# Substitutions in a minibinder against a RecX family regulator

The target is a RecX family transcriptional regulator from the Vibrio harveyi group.

Target sequence: MMDSNKNQQELQHLSDFALSFATKHHCSEQELRTSLSYLIPHDKVNQVFAYMIASNVIDDANTIMLVIHQQLEHQQGREHIELSLKKRKFNHRLIRQSLDGLNVDWYQVCKQAKRKQFGERRPEDQKEKLDMLRYLRAKGHQIQDIMVCIEERGDIEI

Starting binder sequence: PNLDGLSPEEKKALKADFRKLLPRAQKVLAEKQKEAAETGSEEVALQAQHMKEFVEYAKAVIAN

A model of the two together, with the target as the first chain:
Amino acid sequence: MMDSNKNQQELQHLSDFALSFATKHHCSEQELRTSLSYLIPHDKVNQVFAYMIASNVIDDANTIMLVIHQQLEHQQGREHIELSLKKRKFNHRLIRQSLDGLNVDWYQVCKQAKRKQFGERRPEDQKEKLDMLRYLRAKGHQIQDIMVCIEERGDIEI
Amino acid sequence: PNLDGLSPEEKKALKADFRKLLPRAQKVLAEKQKEAAETGSEEVALQAQHMKEFVEYAKAVIAN
Repeated sequence: MMDSNKNQQELQHLSDFALSFATKHHCSEQELRTSLSYLIPHDKVNQVFAYMIASNVIDDANTIMLVIHQQLEHQQGREHIELSLKKRKFNHRLIRQSLDGLNVDWYQVCKQAKRKQFGERRPEDQKEKLDMLRYLRAKGHQIQDIMVCIEERGDIEI
Repeated sequence: PNLDGLSPEEKKALKADFRKLLPRAQKVLAEKQKEAAETGSEEVALQAQHMKEFVEYAKAVIAN
């Protein structure tokens, strides 16, 4: 009937937006539901997501992996990535499963972060050591990795 | 957004749907931006950012 066709068309339009937005911003399902809940009634939000799930266009596990790889490109540590994903309302068990399933040498990521920001040198005094520690800790690297990484010698030149 | 594949009637229907939602989205955006500024909440700031993207998307659809 005319109301049924118009409702289905509106659901399609909202679903197209939601897909475009989720792709651009790597949004979790929960974030999208929350955003739509401000605009349309709860039962319409459920209809949009029933359609999107049936169409296989939303996949939080895949989105988590995309976010992880994006953050690894910026040498973010495991703790920063985990916190970032939790703030994005991804399921905590799914986050842990995804991070535990990675084949990533977190020490090498920490070493790359240190090298990019400070070069290959060791700290010259306690103040520089604390600056390196604070920086790498803020990027989410593990303390044991940081302490080894900042004291590791780079190539020595004469 | 790309509307090039839509007929004039399809464009009209799409624009009507977003015109209906735009005032509500703008009100929510203003409310979330105010709350984020008052509380410093990162979660509320993200909600405002998402609503801002909806508002910009809707405006682009309507203007096209």

All structures and binding effects described here are inferred by computation rather than observed in experiments.

## Contacts with target Y38 and K87

The first mutant combines R24S, K32I and Y57Q. In the starting binder, R24 hydrogen-bonds to the backbone of target Y38 and touches L39, K32 hydrogen-bonds to Y38, and Y57 rests against target F17. The mutant underperforms in silico by a wide margin. It cannot be placed reliably on the target, perhaps because both binder helices lose anchors at once, but no single substitution can be blamed.

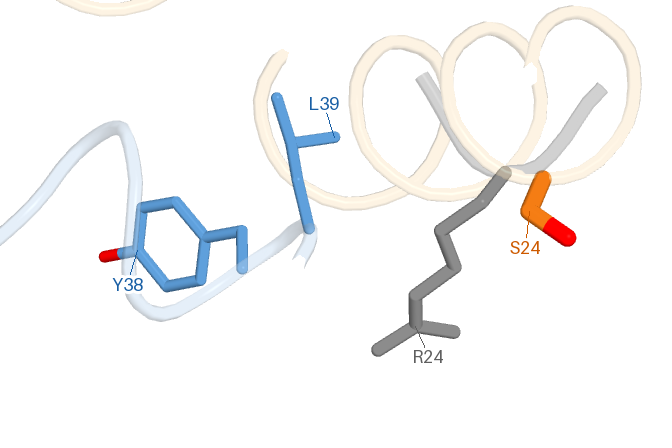
R24S near target Y38 and L39, with the mutant overlaid on the earlier pose; old side chains are gray, new ones orange and target residues blue. Dashes in these pictures mark polar contacts in a single prediction; only those that persist from model to model count as bonds in the text.

E42P replaces a helix 2 glutamate that forms a salt bridge with target K87. This is computed to be unfavorable. Proline makes no lasting contact, and binder E43 stops packing against target K89. The missing charge, or proline's constraint on the backbone, may be responsible.

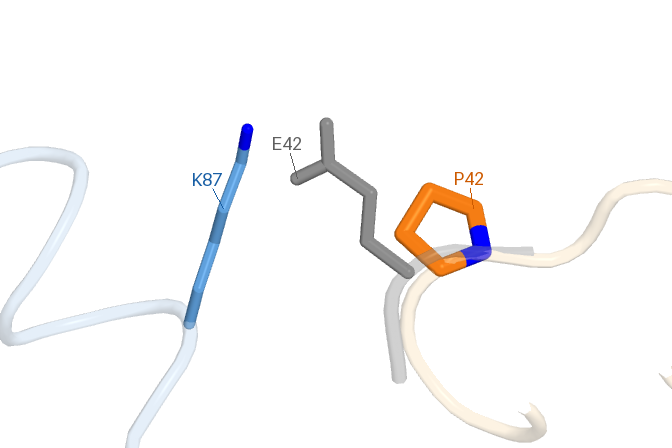
E42P beside target K87.

K32H alone changes the helix 1 lysine that lies along target Y38 and hydrogen-bonds to it. The result is computed to be strongly unfavorable. Histidine still touches Y38, but the hydrogen bond disappears, as do the binder Q47 bond to Y38, the K20 salt bridge to target E10 and the E43 packing against K89. A shorter, stiffer side chain probably cannot sustain the polar network around the tyrosine.

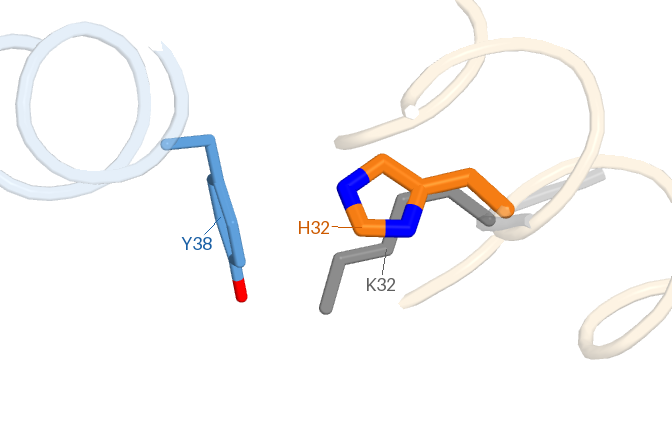
K32H beside target Y38.

## The surface from target H13 to L39

The next mutant carries A25I, H50L and E53S. Binder A25 grazes target L39, H50 contacts F21 and E31, and E53 lies against F21 and H25 while pairing with K24. It underperforms severely in silico, and its position on the target is uncertain. Crowding at binder position 25 and loss of the salt bridge are both plausible, but cannot be separated.

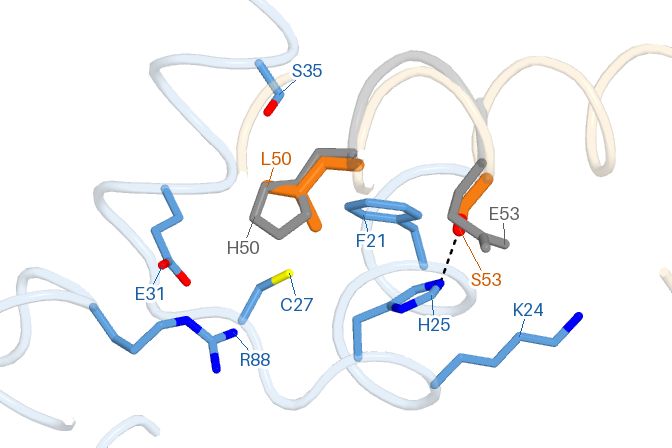
H50L and E53S near target F21, K24, H25 and E31.

L14A, K20Y and L46A are made together. Binder L14 touches target H13, K20 pairs with E10, and L46 only brushes E31 and R88. The combination is computed to be neutral, so the starting design remains the running best. A14 still reaches H13, whereas Y20 and A46 have no stable partners. The K20 salt bridge seems dispensable, although new contacts from binder F18 to H13 and H50 to S35 may compensate.

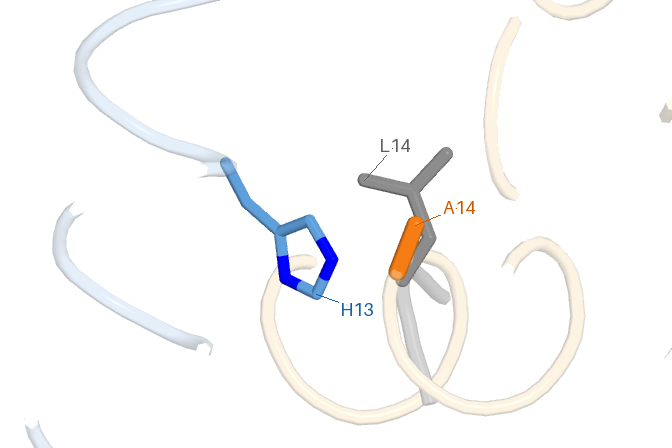
L14A beside target H13.

F18W enlarges a helix 1 residue that is only marginally in contact with target H13 and F17. In silico, it performs about as well as the running best. Tryptophan settles against F17, but the extra aromatic surface brings no evident gain.

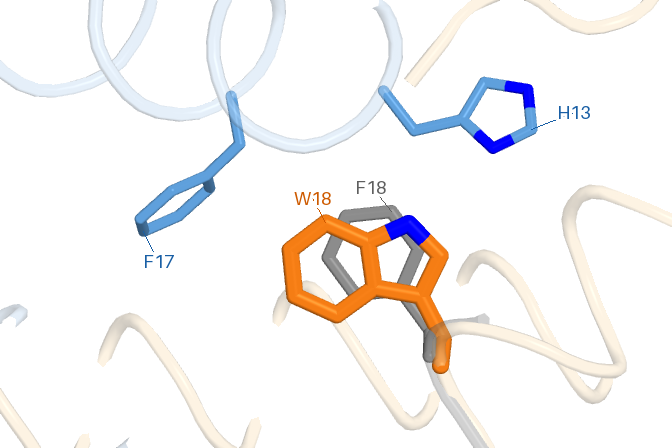
F18W near target H13 and F17.

F18L puts an aliphatic side chain at the same lightly engaged position. This mutant outperforms the running best in silico and replaces it. Leucine meets target F17, and binder L3 gains contact with D16 and S20, although K20 nears the like-charged target K6 and E43 loses its packing against K89. Since tryptophan also reaches F17, that contact alone does not explain the gain; the smaller leucine may let the binder sit more comfortably.

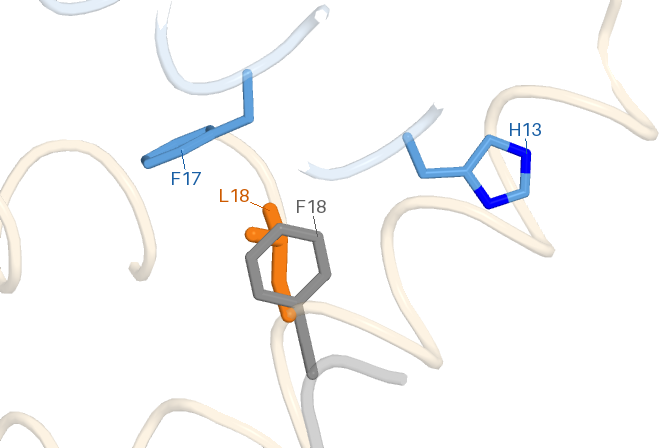
F18L near target H13 and F17.

L3Y, R24F and H50S are then added to the F18L design. Binder L3 lies against target D16 and S20, R24 bonds to the Y38 backbone, and H50 touches F21, C27 and E31 and hydrogen-bonds to S35. The set is computed to be highly unfavorable, with no dependable binding arrangement. Phenylalanine cannot donate arginine's hydrogen bond and serine covers less surface than histidine, but their individual effects are unknown.

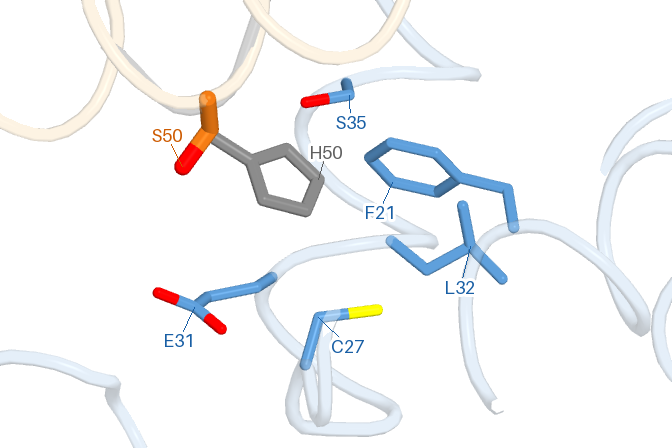
H50S near target F21, C27, E31 and S35, with the mutant overlaid on the earlier pose.

## Helix 1 and target L39 to K44

L21M alters a binder leucine that rests on target L39. The computed outcome is essentially unchanged, and the substitution is not kept. Methionine retains L39 and also reaches target L14, suggesting that more hydrophobic reach adds little here.

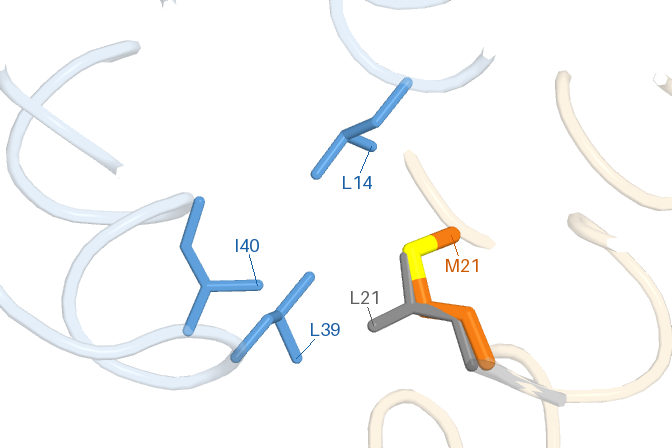
L21M among target L14, L39 and I40.

L21N, M51L and N64Q form the next mutant. Binder L21 contacts target L39, M51 spans S35, Y38 and L39, and the terminal N64 has no persistent partner. The combination is computed to be favorable and becomes the running best.

N21 hydrogen-bonds to the L39 backbone while still touching that residue, L51 contacts Y38, and Q64 stays free. The pose also shifts: binder L3 leaves D16 and S20 to join L6 at target H13, binder L14 leaves H13, and D17 reaches P41. An amide that satisfies an exposed backbone group could help set this orientation, but the gain belongs to the three substitutions together.

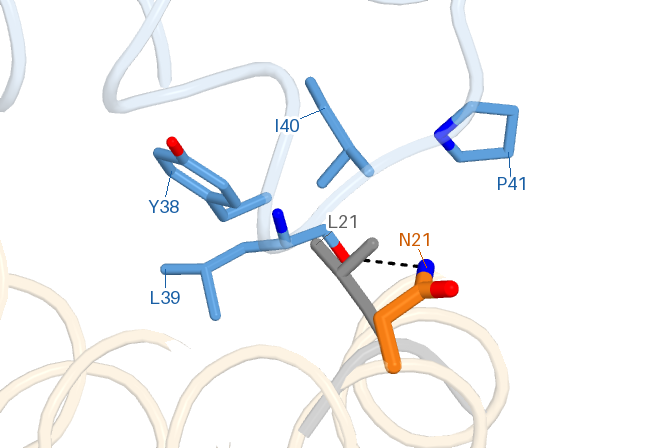
L21N near target Y38, L39, I40 and P41, with the old binder overlaid on the new pose.

D17N, L18I and A25F all fall on helix 1. In the shifted pose, binder D17 touches target P41 and pairs with K44 while lying near the like-charged E10; L18 contacts L39, and A25 skims Y38 and L39. The mutant underperforms markedly in silico and lacks a well-defined pose. Removing the salt bridge, adding β-branching in a helix or forcing a ring into alanine's space could each contribute.

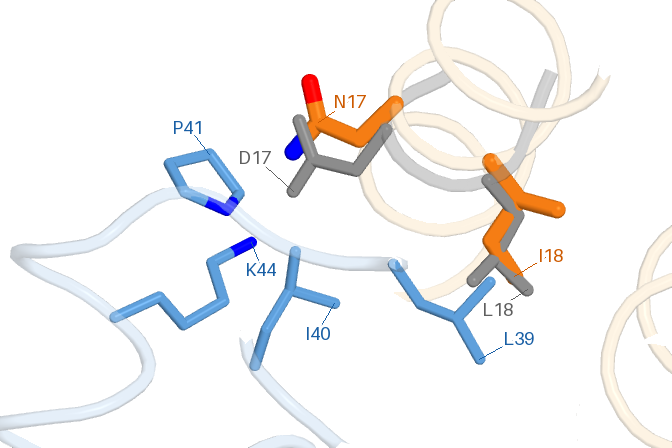
D17N and L18I near target L39, I40, P41 and K44, with the mutant overlaid on the earlier pose.

## The binder's N-terminal region

N2E changes a loop residue that makes only glancing contact with target H13. It is computed to be neutral. E2 hydrogen-bonds to H13 through its backbone, an interaction that does not need the new charge.

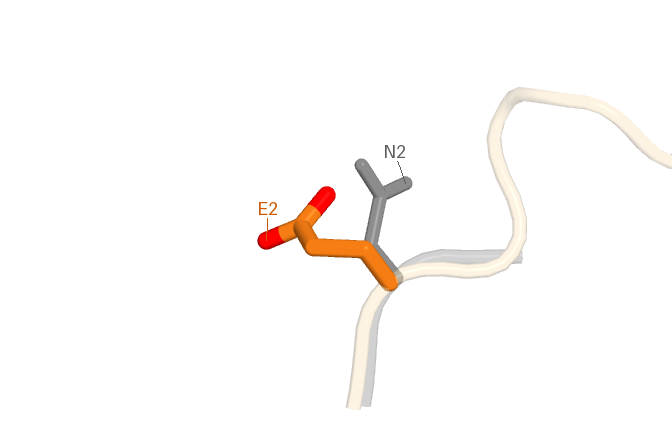
N2E, with no target residue close enough to be drawn.

N2S places a small polar residue at the same site near target H13. It too matches the running best in silico. Serine makes the same backbone bond, so the side chain seems to matter little, and N2 is retained.

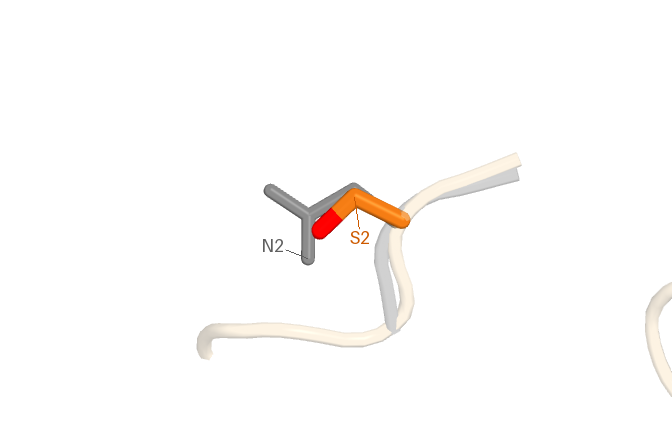
N2S, with no target residue near enough to appear.

E10A shortens a binder glutamate that touches target Q9 and E10 and hydrogen-bonds to their backbone. The computed effect is negligible, and the substitution is not carried forward. Alanine contacts target K6 and Q9, binder S7 bonds to Q9, and binder E9 reaches K6, while L18 loses L39. This edge apparently trades one set of contacts for another.

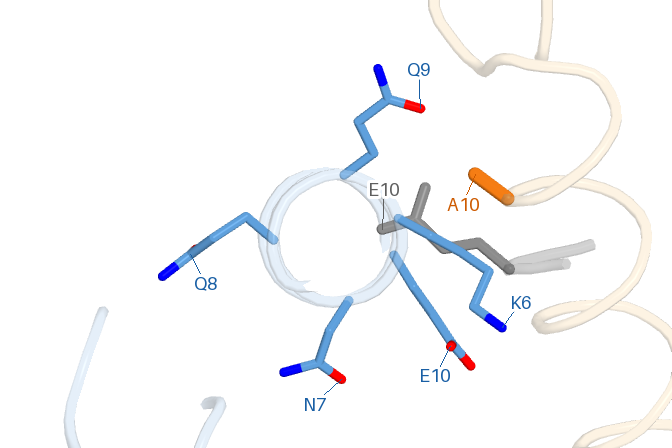
E10A beside target K6, Q9 and E10.

## Helix 2 from target R88 to F17

L46F, F54Y and Y57A are combined on helix 2. Binder L46 touches target R88, F54 sits among F17, F21, S35, L36 and L39, and Y57 contacts F17 and hydrogen-bonds to H13. This mutant is computed to be very unfavorable. F46 spreads to H25 and E31, and Y54 bonds to the A18 backbone but loses F17, F21 and L36. A57 touches F17 and F21 without bonding to H13. A hydroxyl may displace residue 54 from its largely hydrophobic site, though the other substitutions could matter as much.

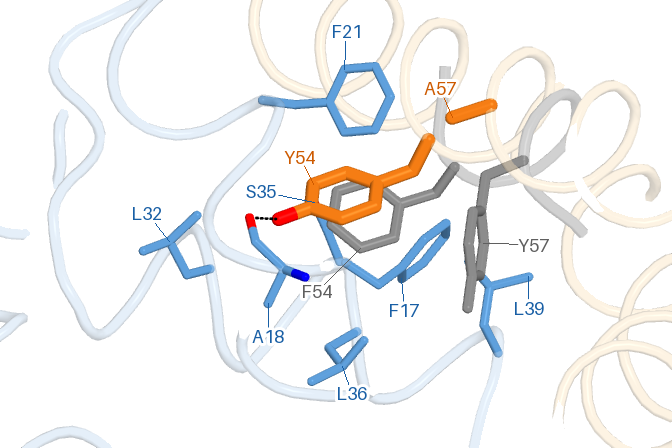
F54Y and Y57A near target F17, A18, F21, S35 and L39.

L46K changes only the binder leucine that lies against target R88. It underperforms the running best in silico. Lysine keeps the contact but brings a positive charge close to the arginine, so repulsion is the likely cause.

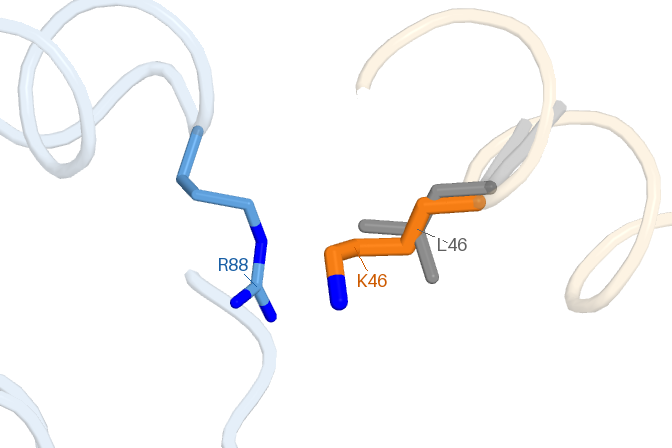
L46K beside target R88.

F54I replaces the binder ring enclosed by target F17, F21, S35, L36 and L39. The substitution is computed to be favorable and joins the running best. Isoleucine keeps these neighbors except L36. Binder A25 now rests on Y38, E53 gains packing against K24, and Y57 reaches L39 as A58 leaves it. A more compact hydrophobic residue probably lets the surrounding positions close in.

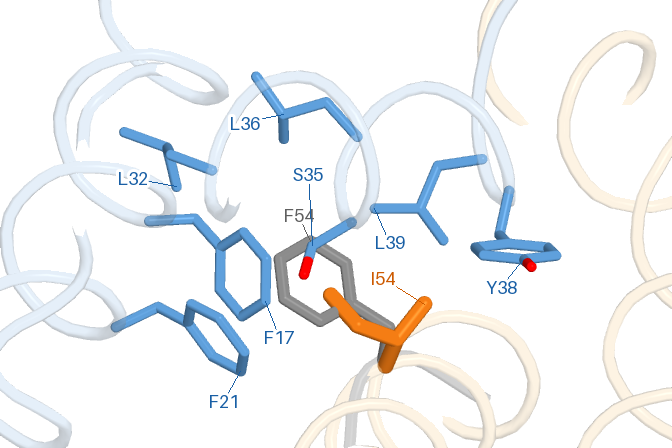
F54I among target F17, F21, S35, L36 and L39.

H50M exchanges the binder histidine that lies against target F21 and H25. It neither outperforms nor underperforms in silico, and H50 stays. Methionine keeps the same partners, which suggests that covering this surface matters more than having an imidazole ring.

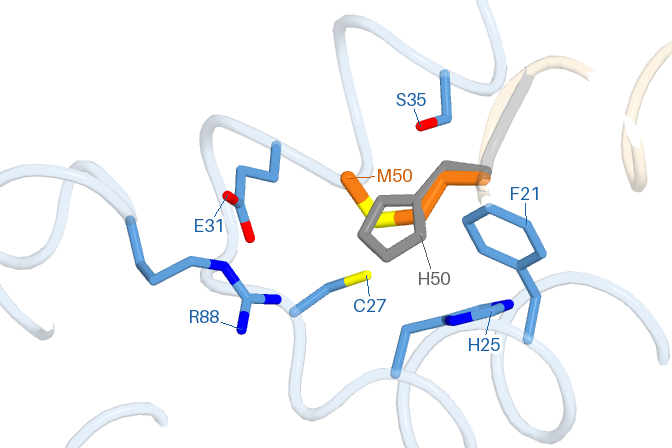
H50M near target F21 and H25.

E53F replaces a binder glutamate that touches target F21, forms a salt bridge with K24 and hydrogen-bonds to H25. It is computed to be unfavorable. Phenylalanine contacts F17, F21 and K24, but this nonpolar packing apparently does not make up for the lost polar interactions.

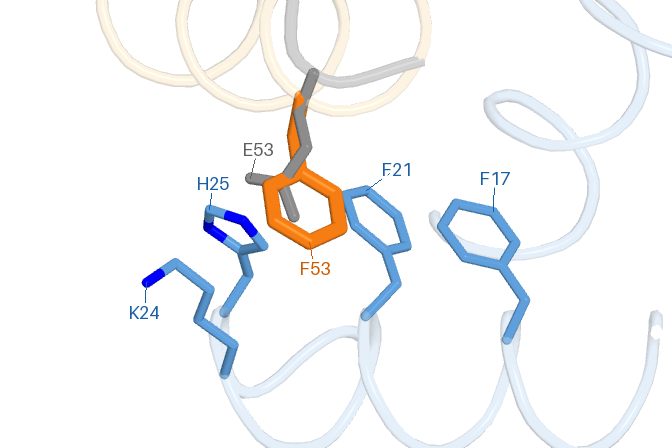
E53F near target F17, F21, K24 and H25.

## The overall interface

The best design carries F18L, L21N, M51L, F54I and N64Q. It far outperforms the starting design in silico, and its interface is predicted with confidence.

Final binder sequence: PNLDGLSPEEKKALKADLRKNLPRAQKVLAEKQKEAAETGSEEVALQAQHLKEIVEYAKAVIAQ

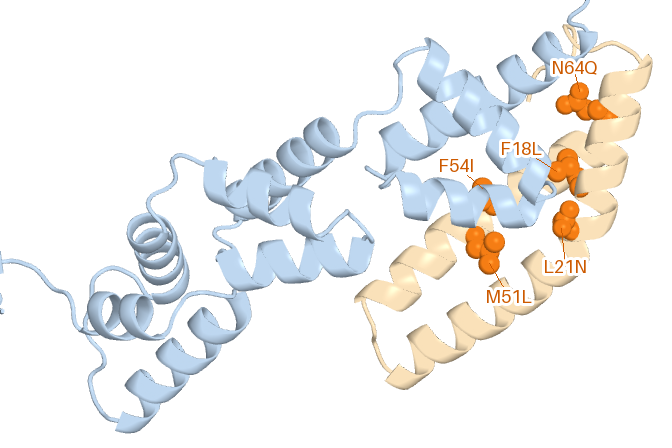
The final complex, with the target in pale blue, the binder in pale orange and side chains that differ from the start as orange spheres.

The predictions favor a hydrophobic center against target F17, F21, Y38 and L39, with leucine at binder position 18 and isoleucine at 54 preferred over phenylalanine. Binder R24, A25, V28 and L51 surround Y38, while Y57 contacts F17 and L39 and bonds to H13. Position 50 accepts histidine or methionine against F21 and H25.

Around this center, the predictions favor matched polar groups, most clearly an acid at binder 53 for target K24 and H25. The best design also has an amide at 21 for the L39 backbone and an acid at 17 for K44, though neither effect is isolated. Binder positions 2 and 10 tolerate the changes tried.

The substitutions to avoid are a positive charge at binder 46, an aromatic in place of E53 and, at least in the starting pose, histidine at 32 or proline at 42. Enlarging A25 or replacing R24 or Y57 also calls for caution, although those changes are computed to be unfavorable only as parts of combinations.